# Tuning a minibinder against a Clp protease

The starting design is a 66-residue minibinder that lays its second strand along the target, Clp protease from Methylocapsa palsarum, with support from its first strand and second helix.

Target sequence, possibly a single domain: MNFRIVPASGSFGCLFGCGPAIEADGEITDSTPDEFSAFMRANAATRRARPIVFIDSQGGKIAAGMALGRLFRKAGVTTIVARAAPGAFELNPATCYSACVYALMGGAIRIALYQSRIAIHRMFAYDGGSRRFDNGKMASWVKRYASLMGVSPDLVAAAENGTDAIQMLSPIEIVKWRLARIEDSAR

Starting design: MVYLFFFFKDKKTGRFFLLYVVVDPEDEDEVVAEIRRIVKENKGDAEKALEEAIKYLEEFKKRKKQ

Modelled complex:
């Protein structure tokens, strides 16, 4: 996953009283939690106040997603499923699939644009280069994580009861399961 | 300290903007009321509302520093 400070042309810096915005995009790998910690150390301004993370990710390793989410919680991050647009203060919709959802849960405040795409699927691990879908052990661990983050474990149950195809979450499901607030208009 | 997130959606283009600030709790109601007034007066023109909101908040910040 790539971490960068959103350019400080006045576009997404806090006007006053808060830290800079961070863009986080790409695959969540086993090294992603350590990369985030290193990024925070290298950018002292991100530690002065609660940072904002714009997240846009197609997923990756679920355990790394939860580890990243724990680091977000420790830092008091606001997670926003959006991407910085070229216009001043402008946002575009983004994606948050699979392991990204578990990182998103770690935000102290969690927000998604109405047009952002959030999706889950059945959990799996690789065993000798082949996929092996979870038999319930990982689901129990991840349900406990979701509950600790203030997210309904029913989200995880829905992922485990689905097919191996990705399941798009509706705005109603996102709010019902307390995954994020949905922003649709000037409110 | 209170974190305020203001989202602006343009009625014609559907473009989204975010403006955020941190204020003292005693100032929250004043700031929220003024931003709501700015949005209402601009009738779905998000870029105009954003520009006016930034100007107001920069002036507000200057007053609080003194």
């Amino acid at each position: 996953m790539n971490f960068r400070i959103v350019p400080a042309s006045g576009s997404f810096g806090c006007l006053f009283g808060c830290g800079p915005a961070i863009e986080a995009d790409g695959e969540i790998t086993d090294s992603t939690p350590d990369e985030f910690s290193a990024f925070m150390r290298a950018n002292a301004a991100t530690r002065r106040a609660r940072p904002i993370v714009f997240i846009d990710s197609q997923g990756g390793k679920i355990a790394a997603g939860m580890a990243l989410g724990r680091l977000f919680r420790k830092a008091g991050v606001t997670t926003i499923v959006a991407r910085a647009a070229p216009g001043a203060f402008e946002l575009n919709p983004a994606t948050c699939y699979s392991a990204c959802v578990y990182a998103l849960m770690g935000g102290a405040i969690r927000i998604a644009l109405y047009q952002s795409r959030i999706a889950i699927h059945r959990m799996f691990a690789y065993d000798g280069g082949s996929r092996r879908f979870d038999n319930g052990k990982m689901a129990s661990w991840v349900k406990r994580y979701a509950s600790l983050m203030g997210v309904s474990p029913d989200l995880v149950a829905a992922a485990e009861n689905g097919t191996d195809a990705i399941q798009m979450l509706s705005p109603i499901e996102i709010v019902k399961w307390r995954l994020a607030r949905i922003e649709d208009s000037a409110r | 300290m209170v974190y305020l997130f203001f989202f602006f959606k343009d009625k014609k283009t559907g473009r989204f903007f975010l403006l955020y600030v941190v204020v003292d709790p005693e100032d929250e109601d004043e700031v929220v009321a003024e931003i709501r007034r700015i949005v209402k007066e601009n009738k779905g023109d998000a870029e105009k509302a954003l520009e006016e909101a930034i100007k107001y908040l920069e002036e507000f910040k200057k007053r609080k520093k003194q």

All structures and binding outcomes here are computed predictions, and none has been measured.

On the binder's second strand, Phe16 and Leu18 form backbone hydrogen bonds with target Leu91 and Phe89, Arg15 makes a salt bridge with target Glu90, and Tyr20 lies against target Cys14, Cys18 and Ile52. From the first strand, Phe5 and Phe7 reach the target's strands. The second helix meets target loop residues Leu15, Phe16 and Phe89.

Each design is made from, and compared with, the best one so far, called the parent.

## 1. Phe5His and Leu18Ile

Is a design with Phe5His and Leu18Ile likely to gain or lose affinity? Likely neither; predicted affinity holds.

On the first strand, His5 keeps target Thr78 but trades Ile52 for Ile109 and Ile111. On the second, Ile18 trades target Phe54 for Phe12, retaining Leu91 and the backbone bond to Phe89. A hydrogen bond to target Leu15 passes from binder Lys61 to Tyr20. The mutations could be individually neutral or could cancel. Neither is kept.

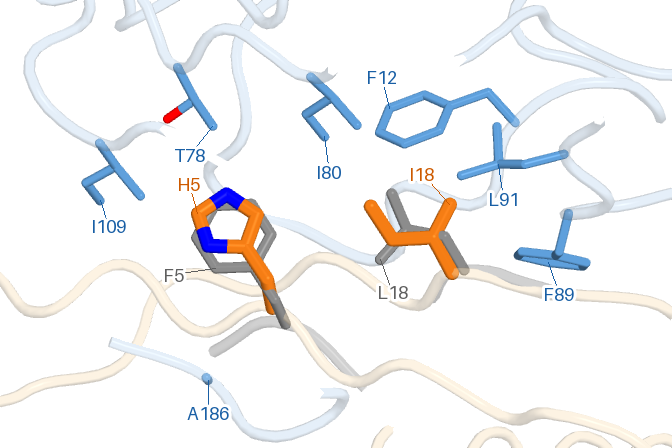
Phe5His and Leu18Ile, with old side chains in gray, new ones in orange, and target residues including Phe12, Thr78, Leu91 and Ile109 in blue. Dashes in these pictures mark polar contacts in a single prediction; the text goes by what most predictions agree on, which may be fewer bonds.

## 2. Val21Ala

Is predicted binding lower or higher after Val21Ala? Neither; it is essentially the same.

Binder Val21, on the second strand, rests against target Leu15. The smaller alanine gives up that contact and only grazes target Cys18, which suggests that the valine side chain contributes little. The parent stays.

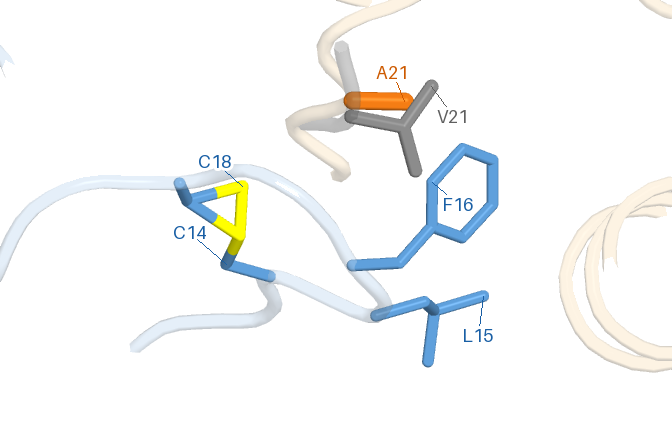
Val21Ala beside target Cys14, Leu15, Phe16 and Cys18.

## 3. Leu57Tyr

Is the binder improved by Leu57Tyr? It appears not; predicted binding is about the same.

Leu57, on the binder's second helix, touches target Leu15, whereas the larger tyrosine just brushes target Phe16. Binder Lys61 also loses its hydrogen bond to the Leu15 backbone. These contacts seem dispensable, and the mutation is not carried forward.

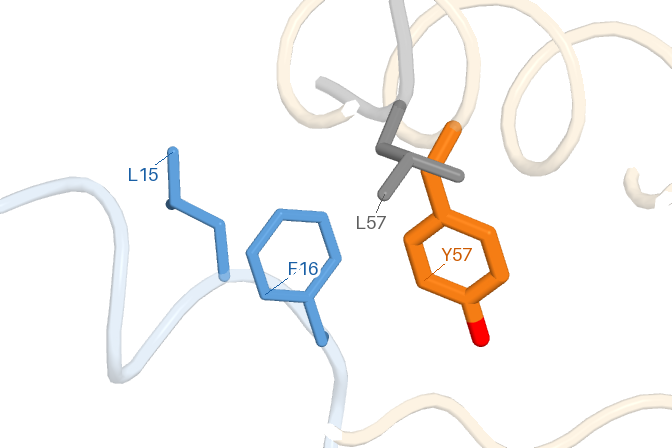
Leu57Tyr next to target Leu15 and Phe16.

## 4. Phe16Tyr and Phe17Val

Would Phe16Tyr with Phe17Val make the design bind any differently from the parent? Yes, it is predicted to bind more weakly.

Both second-strand positions keep their target partners: Leu91, Leu113 and Asp184 for Tyr16, and Phe89 and Glu90 for Val17. Nearby, however, binder Leu18 loses its backbone bond to target Phe89 and its contact with Leu91, and binder Ile54 leaves Phe89. A looser hold on this loop may explain the decline, though neither mutation can be singled out. Both are dropped.

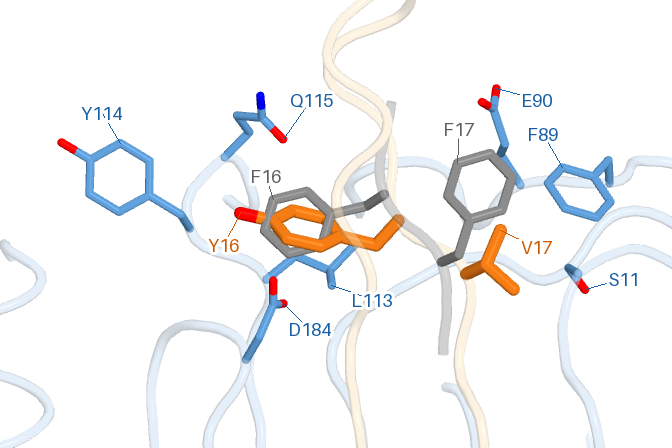
Phe16Tyr and Phe17Val with target residues including Phe89, Glu90, Leu113 and Asp184.

## 5. Phe5His

Would Phe5His alone make the binder better? Probably, yes; predicted binding improves.

Binder Phe5 lies against target Ile52 and Thr78. Histidine leaves Ile52 but adds a hydrogen bond to Thr78, which a phenyl ring cannot offer. Binder Tyr3 and Tyr20 also reach target Ala49, and Tyr20 bonds to the backbone of target Arg50. Binder Phe16 loses target Asp184, and Lys61 loses its bond to target Leu15.

A polar ring plausibly suits the threonine's surroundings. The result also implies that Leu18Ile offsets this benefit in design 1. The His5 design becomes the parent.

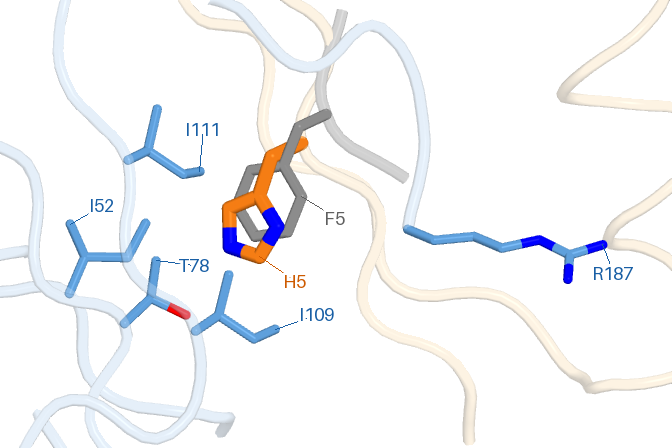
Phe5His among target Ile52, Thr78, Ile109, Ile111 and Arg187.

## 6. Lys9His and Leu19Lys

Do Lys9His and Leu19Lys bring about stronger binding than the parent's? No, predicted binding weakens sharply.

In the parent, first-strand Lys9 skims target Tyr114 and Glu183, and second-strand Leu19 skims target Gly13 and Phe89. The new design cannot be placed reliably, so its contacts are unknown. A charged lysine near the nonpolar Phe89 may be costly, but the mutations are not tested separately. Both are discarded.

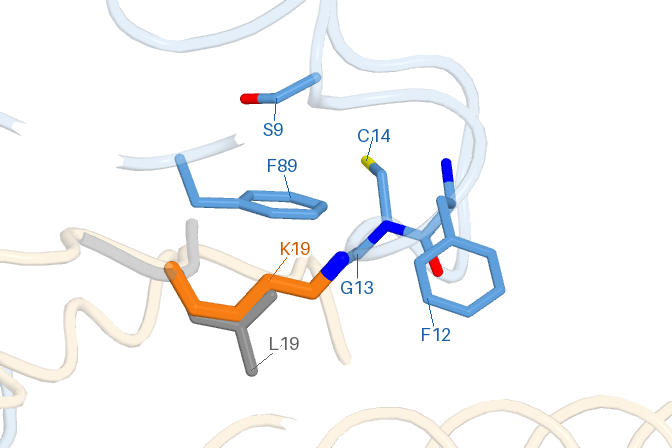
Leu19Lys, laid onto the parent's pose, near target Ser9, Phe12, Gly13, Cys14 and Phe89.

## 7. Tyr20Pro and Lys61Phe

Is affinity likely to rise or fall with Tyr20Pro and Lys61Phe? It is predicted to rise.

On the second strand, Pro20 keeps target Cys18 and Ile52 but gives up Ala49 and the hydrogen bond to Arg50. On the second helix, Phe61 meets target Phe16, where lysine touches Leu15. The pose shifts: binder Val22 gains a backbone hydrogen bond with target Phe16, Leu19 settles against that same residue, and His5 reaches target Ile109, while Tyr3 leaves target Ala49.

Enclosing the target's Phe16 in nonpolar side chains may drive the gain, though the credit belongs to the pair. Both mutations join His5 in the new parent.

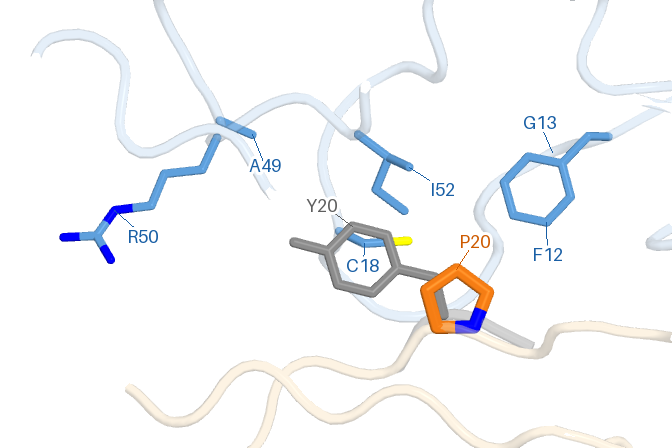
Tyr20Pro with target residues including Cys18, Ala49, Arg50 and Ile52.

## 8. Phe8Tyr and Val21Ile

Is binding lower or higher after Phe8Tyr and Val21Ile? Lower, according to the prediction.

First-strand Phe8 hardly reaches target Ser185, while Tyr8 rests on Ala186. Binder Ile21 touches target Phe16 just as valine does, and binder Phe7 gains target Leu91. These contacts do not explain the loss. The parent is retained.

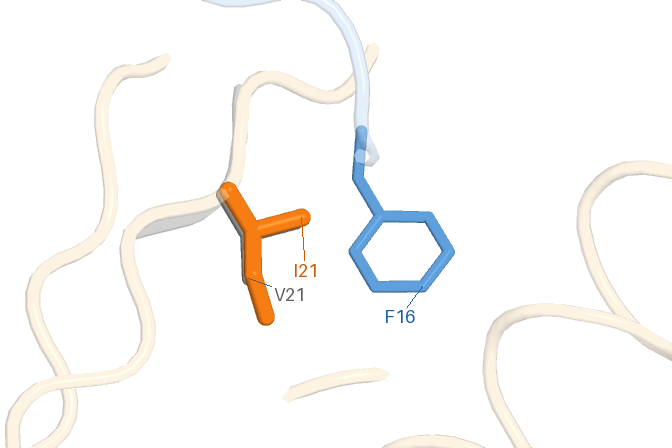
Val21Ile beside target Phe16.

## 9. Phe16Ile

Is the binder improved by Phe16Ile in its second strand? It appears so; computed binding is stronger.

Isoleucine preserves the backbone bond with target Leu91 and the contact with Leu113. Elsewhere, binder Lys9 leaves target Ser185, and binder Arg36 comes near the similarly charged target Arg187. None of this accounts for the gain. One possibility is that isoleucine, branched at its beta carbon, steadies the strand. Ile16 is carried forward in the new parent.

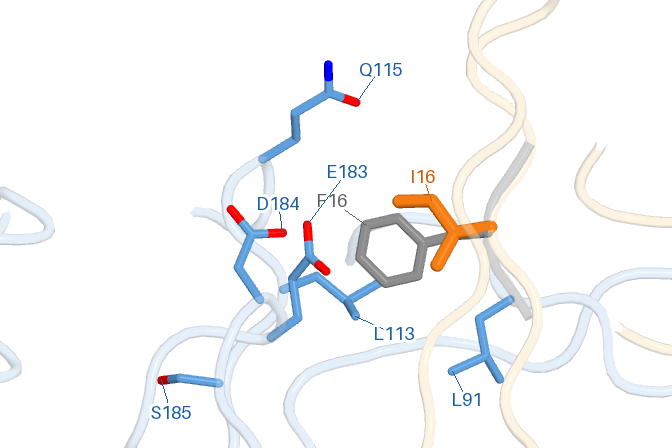
Binder Phe16Ile with target residues including Leu91, Leu113 and Asp184.

## 10. Phe7Ile and Arg15Thr

Would Phe7Ile and Arg15Thr change how tightly the design binds? Yes, it is expected to bind more weakly.

First-strand Phe7 spans target Ile111, Leu113, Glu183 and Ala186, but isoleucine reaches only Leu113 and Glu183. Second-strand Thr15 still touches target Glu90 but, being uncharged, cannot replace arginine's salt bridge. Either loss, or both, could be responsible. The parent stands.

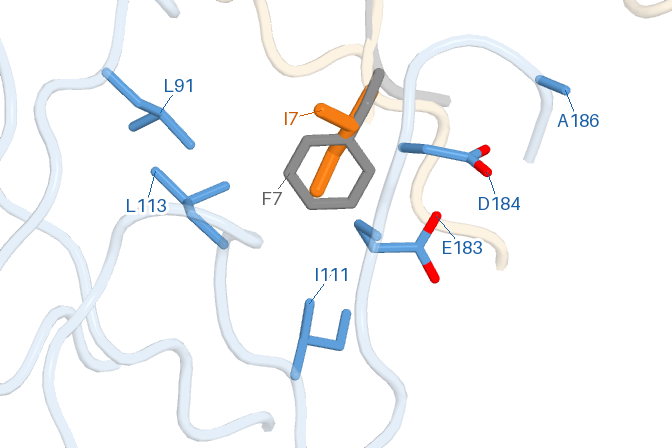
Phe7Ile with target residues including Ile111, Leu113, Glu183 and Ala186.

## 11. Phe7Tyr and Pro20Lys

Would Phe7Tyr with Pro20Lys make the binder better? Probably not; predicted binding is far worse.

No dependable pose emerges, so only the parent's contacts offer clues. Tyrosine adds a hydroxyl where binder Phe7 meets target Ile111 and Leu113, and lysine puts a long, charged chain where Pro20 meets target Cys18 and Ile52. Burying polar groups at these largely nonpolar sites may be unfavorable. Neither mutation is kept.

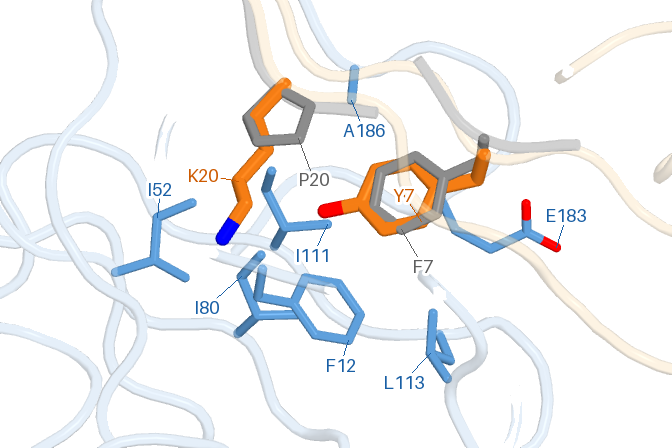
Phe7Tyr and Pro20Lys, laid onto the parent's pose, with target residues including Phe12, Ile52, Ile111 and Leu113.

## 12. Ile54Met

Does Ile54Met bring about stronger binding? No; modelled binding roughly matches the parent's.

From the second helix, binder Ile54 touches target Phe16 and Phe89. Methionine, more flexible but still nonpolar, keeps only Phe89. Several other binder residues surround target Phe16, which may make this contact expendable. Ile54 stays.

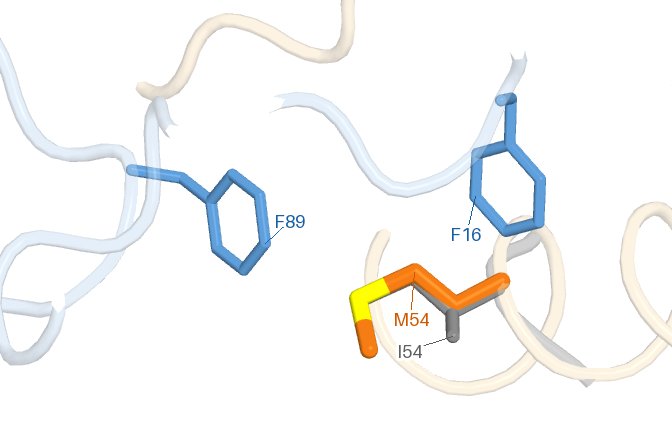
Ile54Met alongside target Phe16 and Phe89.

## 13. Pro20Val

Is the Pro20Val design likely to gain or lose affinity? It is predicted to lose a great deal.

Valine touches the same target residues as proline, Cys18 and Ile52. Binder Tyr3 gains a hydrogen bond to the backbone of target Arg50, and binder Ile54 leaves target Phe16, a loss tolerated in design 12. The contacts therefore explain little. Although tyrosine is accommodated in the earlier pose, the shifted pose may depend on the way proline's ring restricts the backbone. Pro20 remains.

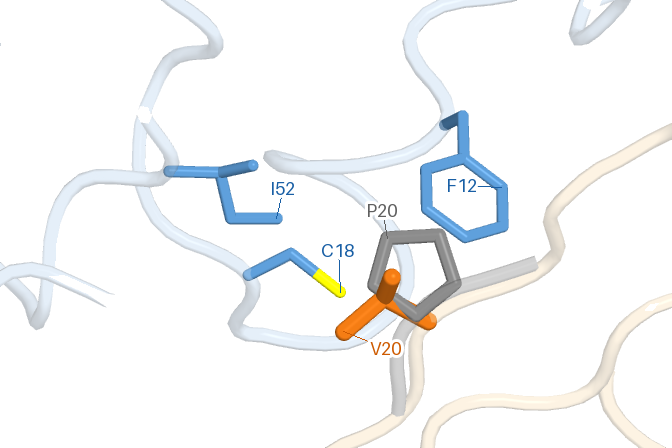
Pro20Val against target Phe12, Cys18 and Ile52.

## 14. His5Leu

Is predicted binding lower or higher after His5Leu? Lower.

In this parent, binder His5 sits against target Thr78, Ile109 and Ile111. Leucine makes only glancing contact with Ile52, Thr78 and Ile111, and binder Ile54 leaves target Phe16. Histidine now outperforms both phenylalanine and leucine, suggesting that a compact polar ring fits here better than a purely hydrophobic group. His5 is retained.

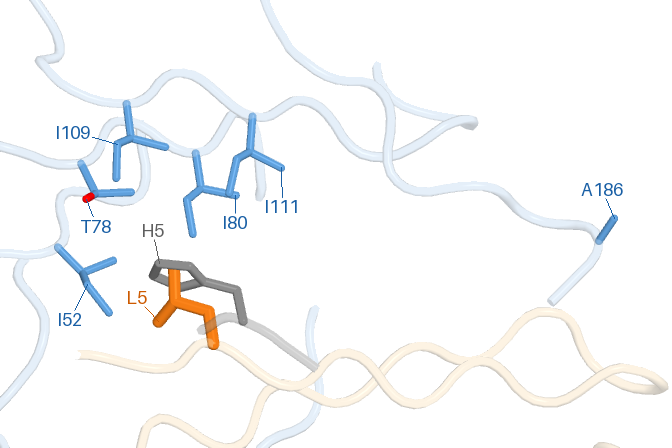
His5Leu with target residues including Ile52, Thr78, Ile109 and Ile111.

## 15. Arg36Tyr

Is the binder improved by Arg36Tyr? It appears not; the prediction hardly moves.

Arg36, on the binder's first helix, holds a positive charge near target Arg187. Tyrosine removes that pairing and lies against target Ala186 and Arg187. The repulsion may be mild to begin with, since Arg187 ends the target sequence and could move aside. The parent is unchanged.

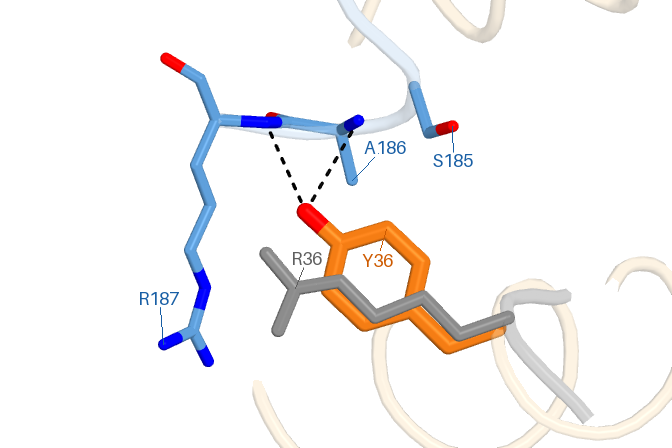
Arg36Tyr near target Ser185, Ala186 and Arg187.

## 16. Glu58Asp

Would Glu58Asp leave the design binding any differently? No, it is expected to bind essentially as the parent does.

On the binder's second helix, glutamate and aspartate both touch target Phe16. The side chain shortens by one carbon but keeps its charge and its partner, which probably explains the tolerance. Glu58 stays.

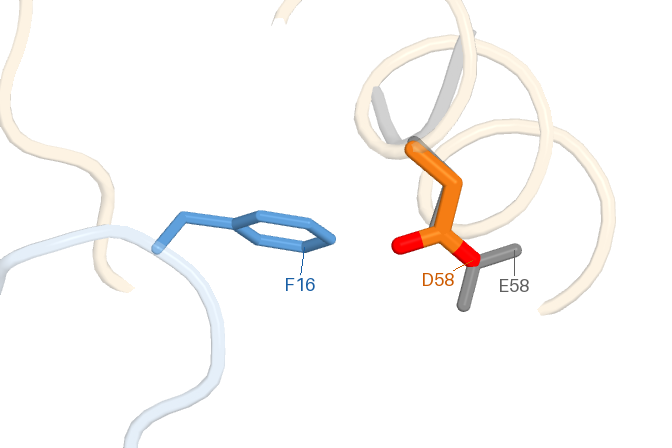
Glu58Asp beside target Phe16.

## 17. Val21Ala in the current parent

Would Val21Ala make this parent better? Probably not; predicted binding looks unchanged.

Binder Val21 now rests on target Phe16, which alanine scarcely reaches, and binder Ile54 also loses touch with that residue. As in design 2, trimming this side chain seems to cost little, even with a different partner. The mutation is not adopted.

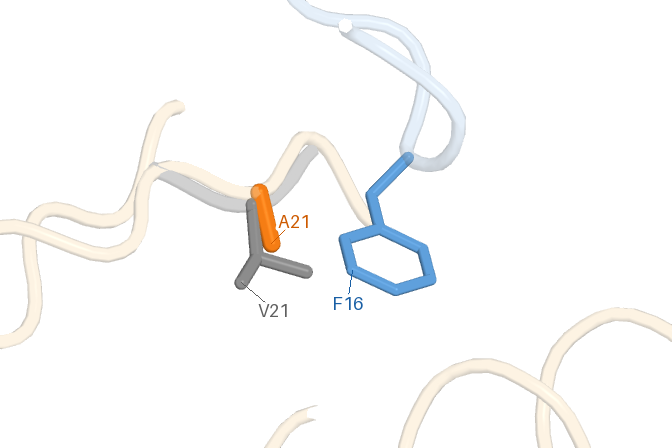
Val21Ala next to target Phe16.

## 18. Arg36His

Does Arg36His bring about stronger binding than the parent's? No; computed binding is about equal.

Histidine removes the like-charge pairing with target Arg187 and touches Ala186, while binder Glu28 gains a salt bridge to Arg187. Together with design 15, this suggests that even attractive contacts at the end of the target chain add little. The parent holds.

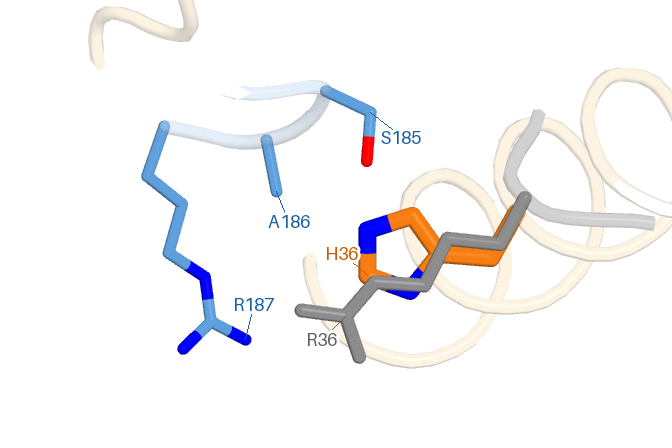
Arg36His near target Ser185, Ala186 and Arg187.

## What this target wants

The best design overall is design 9, which carries Phe5His, Phe16Ile, Tyr20Pro and Lys61Phe. It is predicted to bind far better than the starting design, with a confidently modelled interface.

Final design: MVYLHFFFKDKKTGRIFLLPVVVDPEDEDEVVAEIRRIVKENKGDAEKALEEAIKYLEEFFKRKKQ

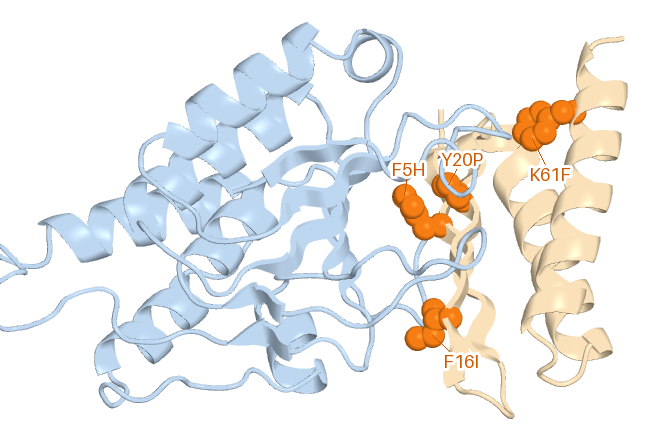
The whole final complex, with the target in pale blue, the binder in pale orange and the side chains that differ from the start as orange spheres.

The predictions favor a second strand anchored by backbone hydrogen bonds from binder positions 16, 18 and 22 to target Leu91, Phe89 and Phe16. Mostly nonpolar side chains gather around the two target phenylalanines: binder Phe17, Leu19, Leu50 and Ile54 at Phe89, and binder Leu19, Val21, Ile54, Leu57 and Phe61 at Phe16.

The clearest preferences in the binder are histidine's small polar ring at 5, isoleucine over phenylalanine at 16, and proline at 20. Paired mutations give less direct support for phenylalanine at 7, 17 and 61, leucine at 18 and 19, and arginine at 15 opposite target Glu90. Single changes at binder positions 21, 36, 54, 57 and 58 make little predicted difference.

Above all, the predictions argue against replacing binder Pro20, even with a small hydrophobic residue, and against a purely hydrophobic side chain at 5. Lysine at 19 or 20 is also best avoided, since each appears in a double mutant with no reliable pose.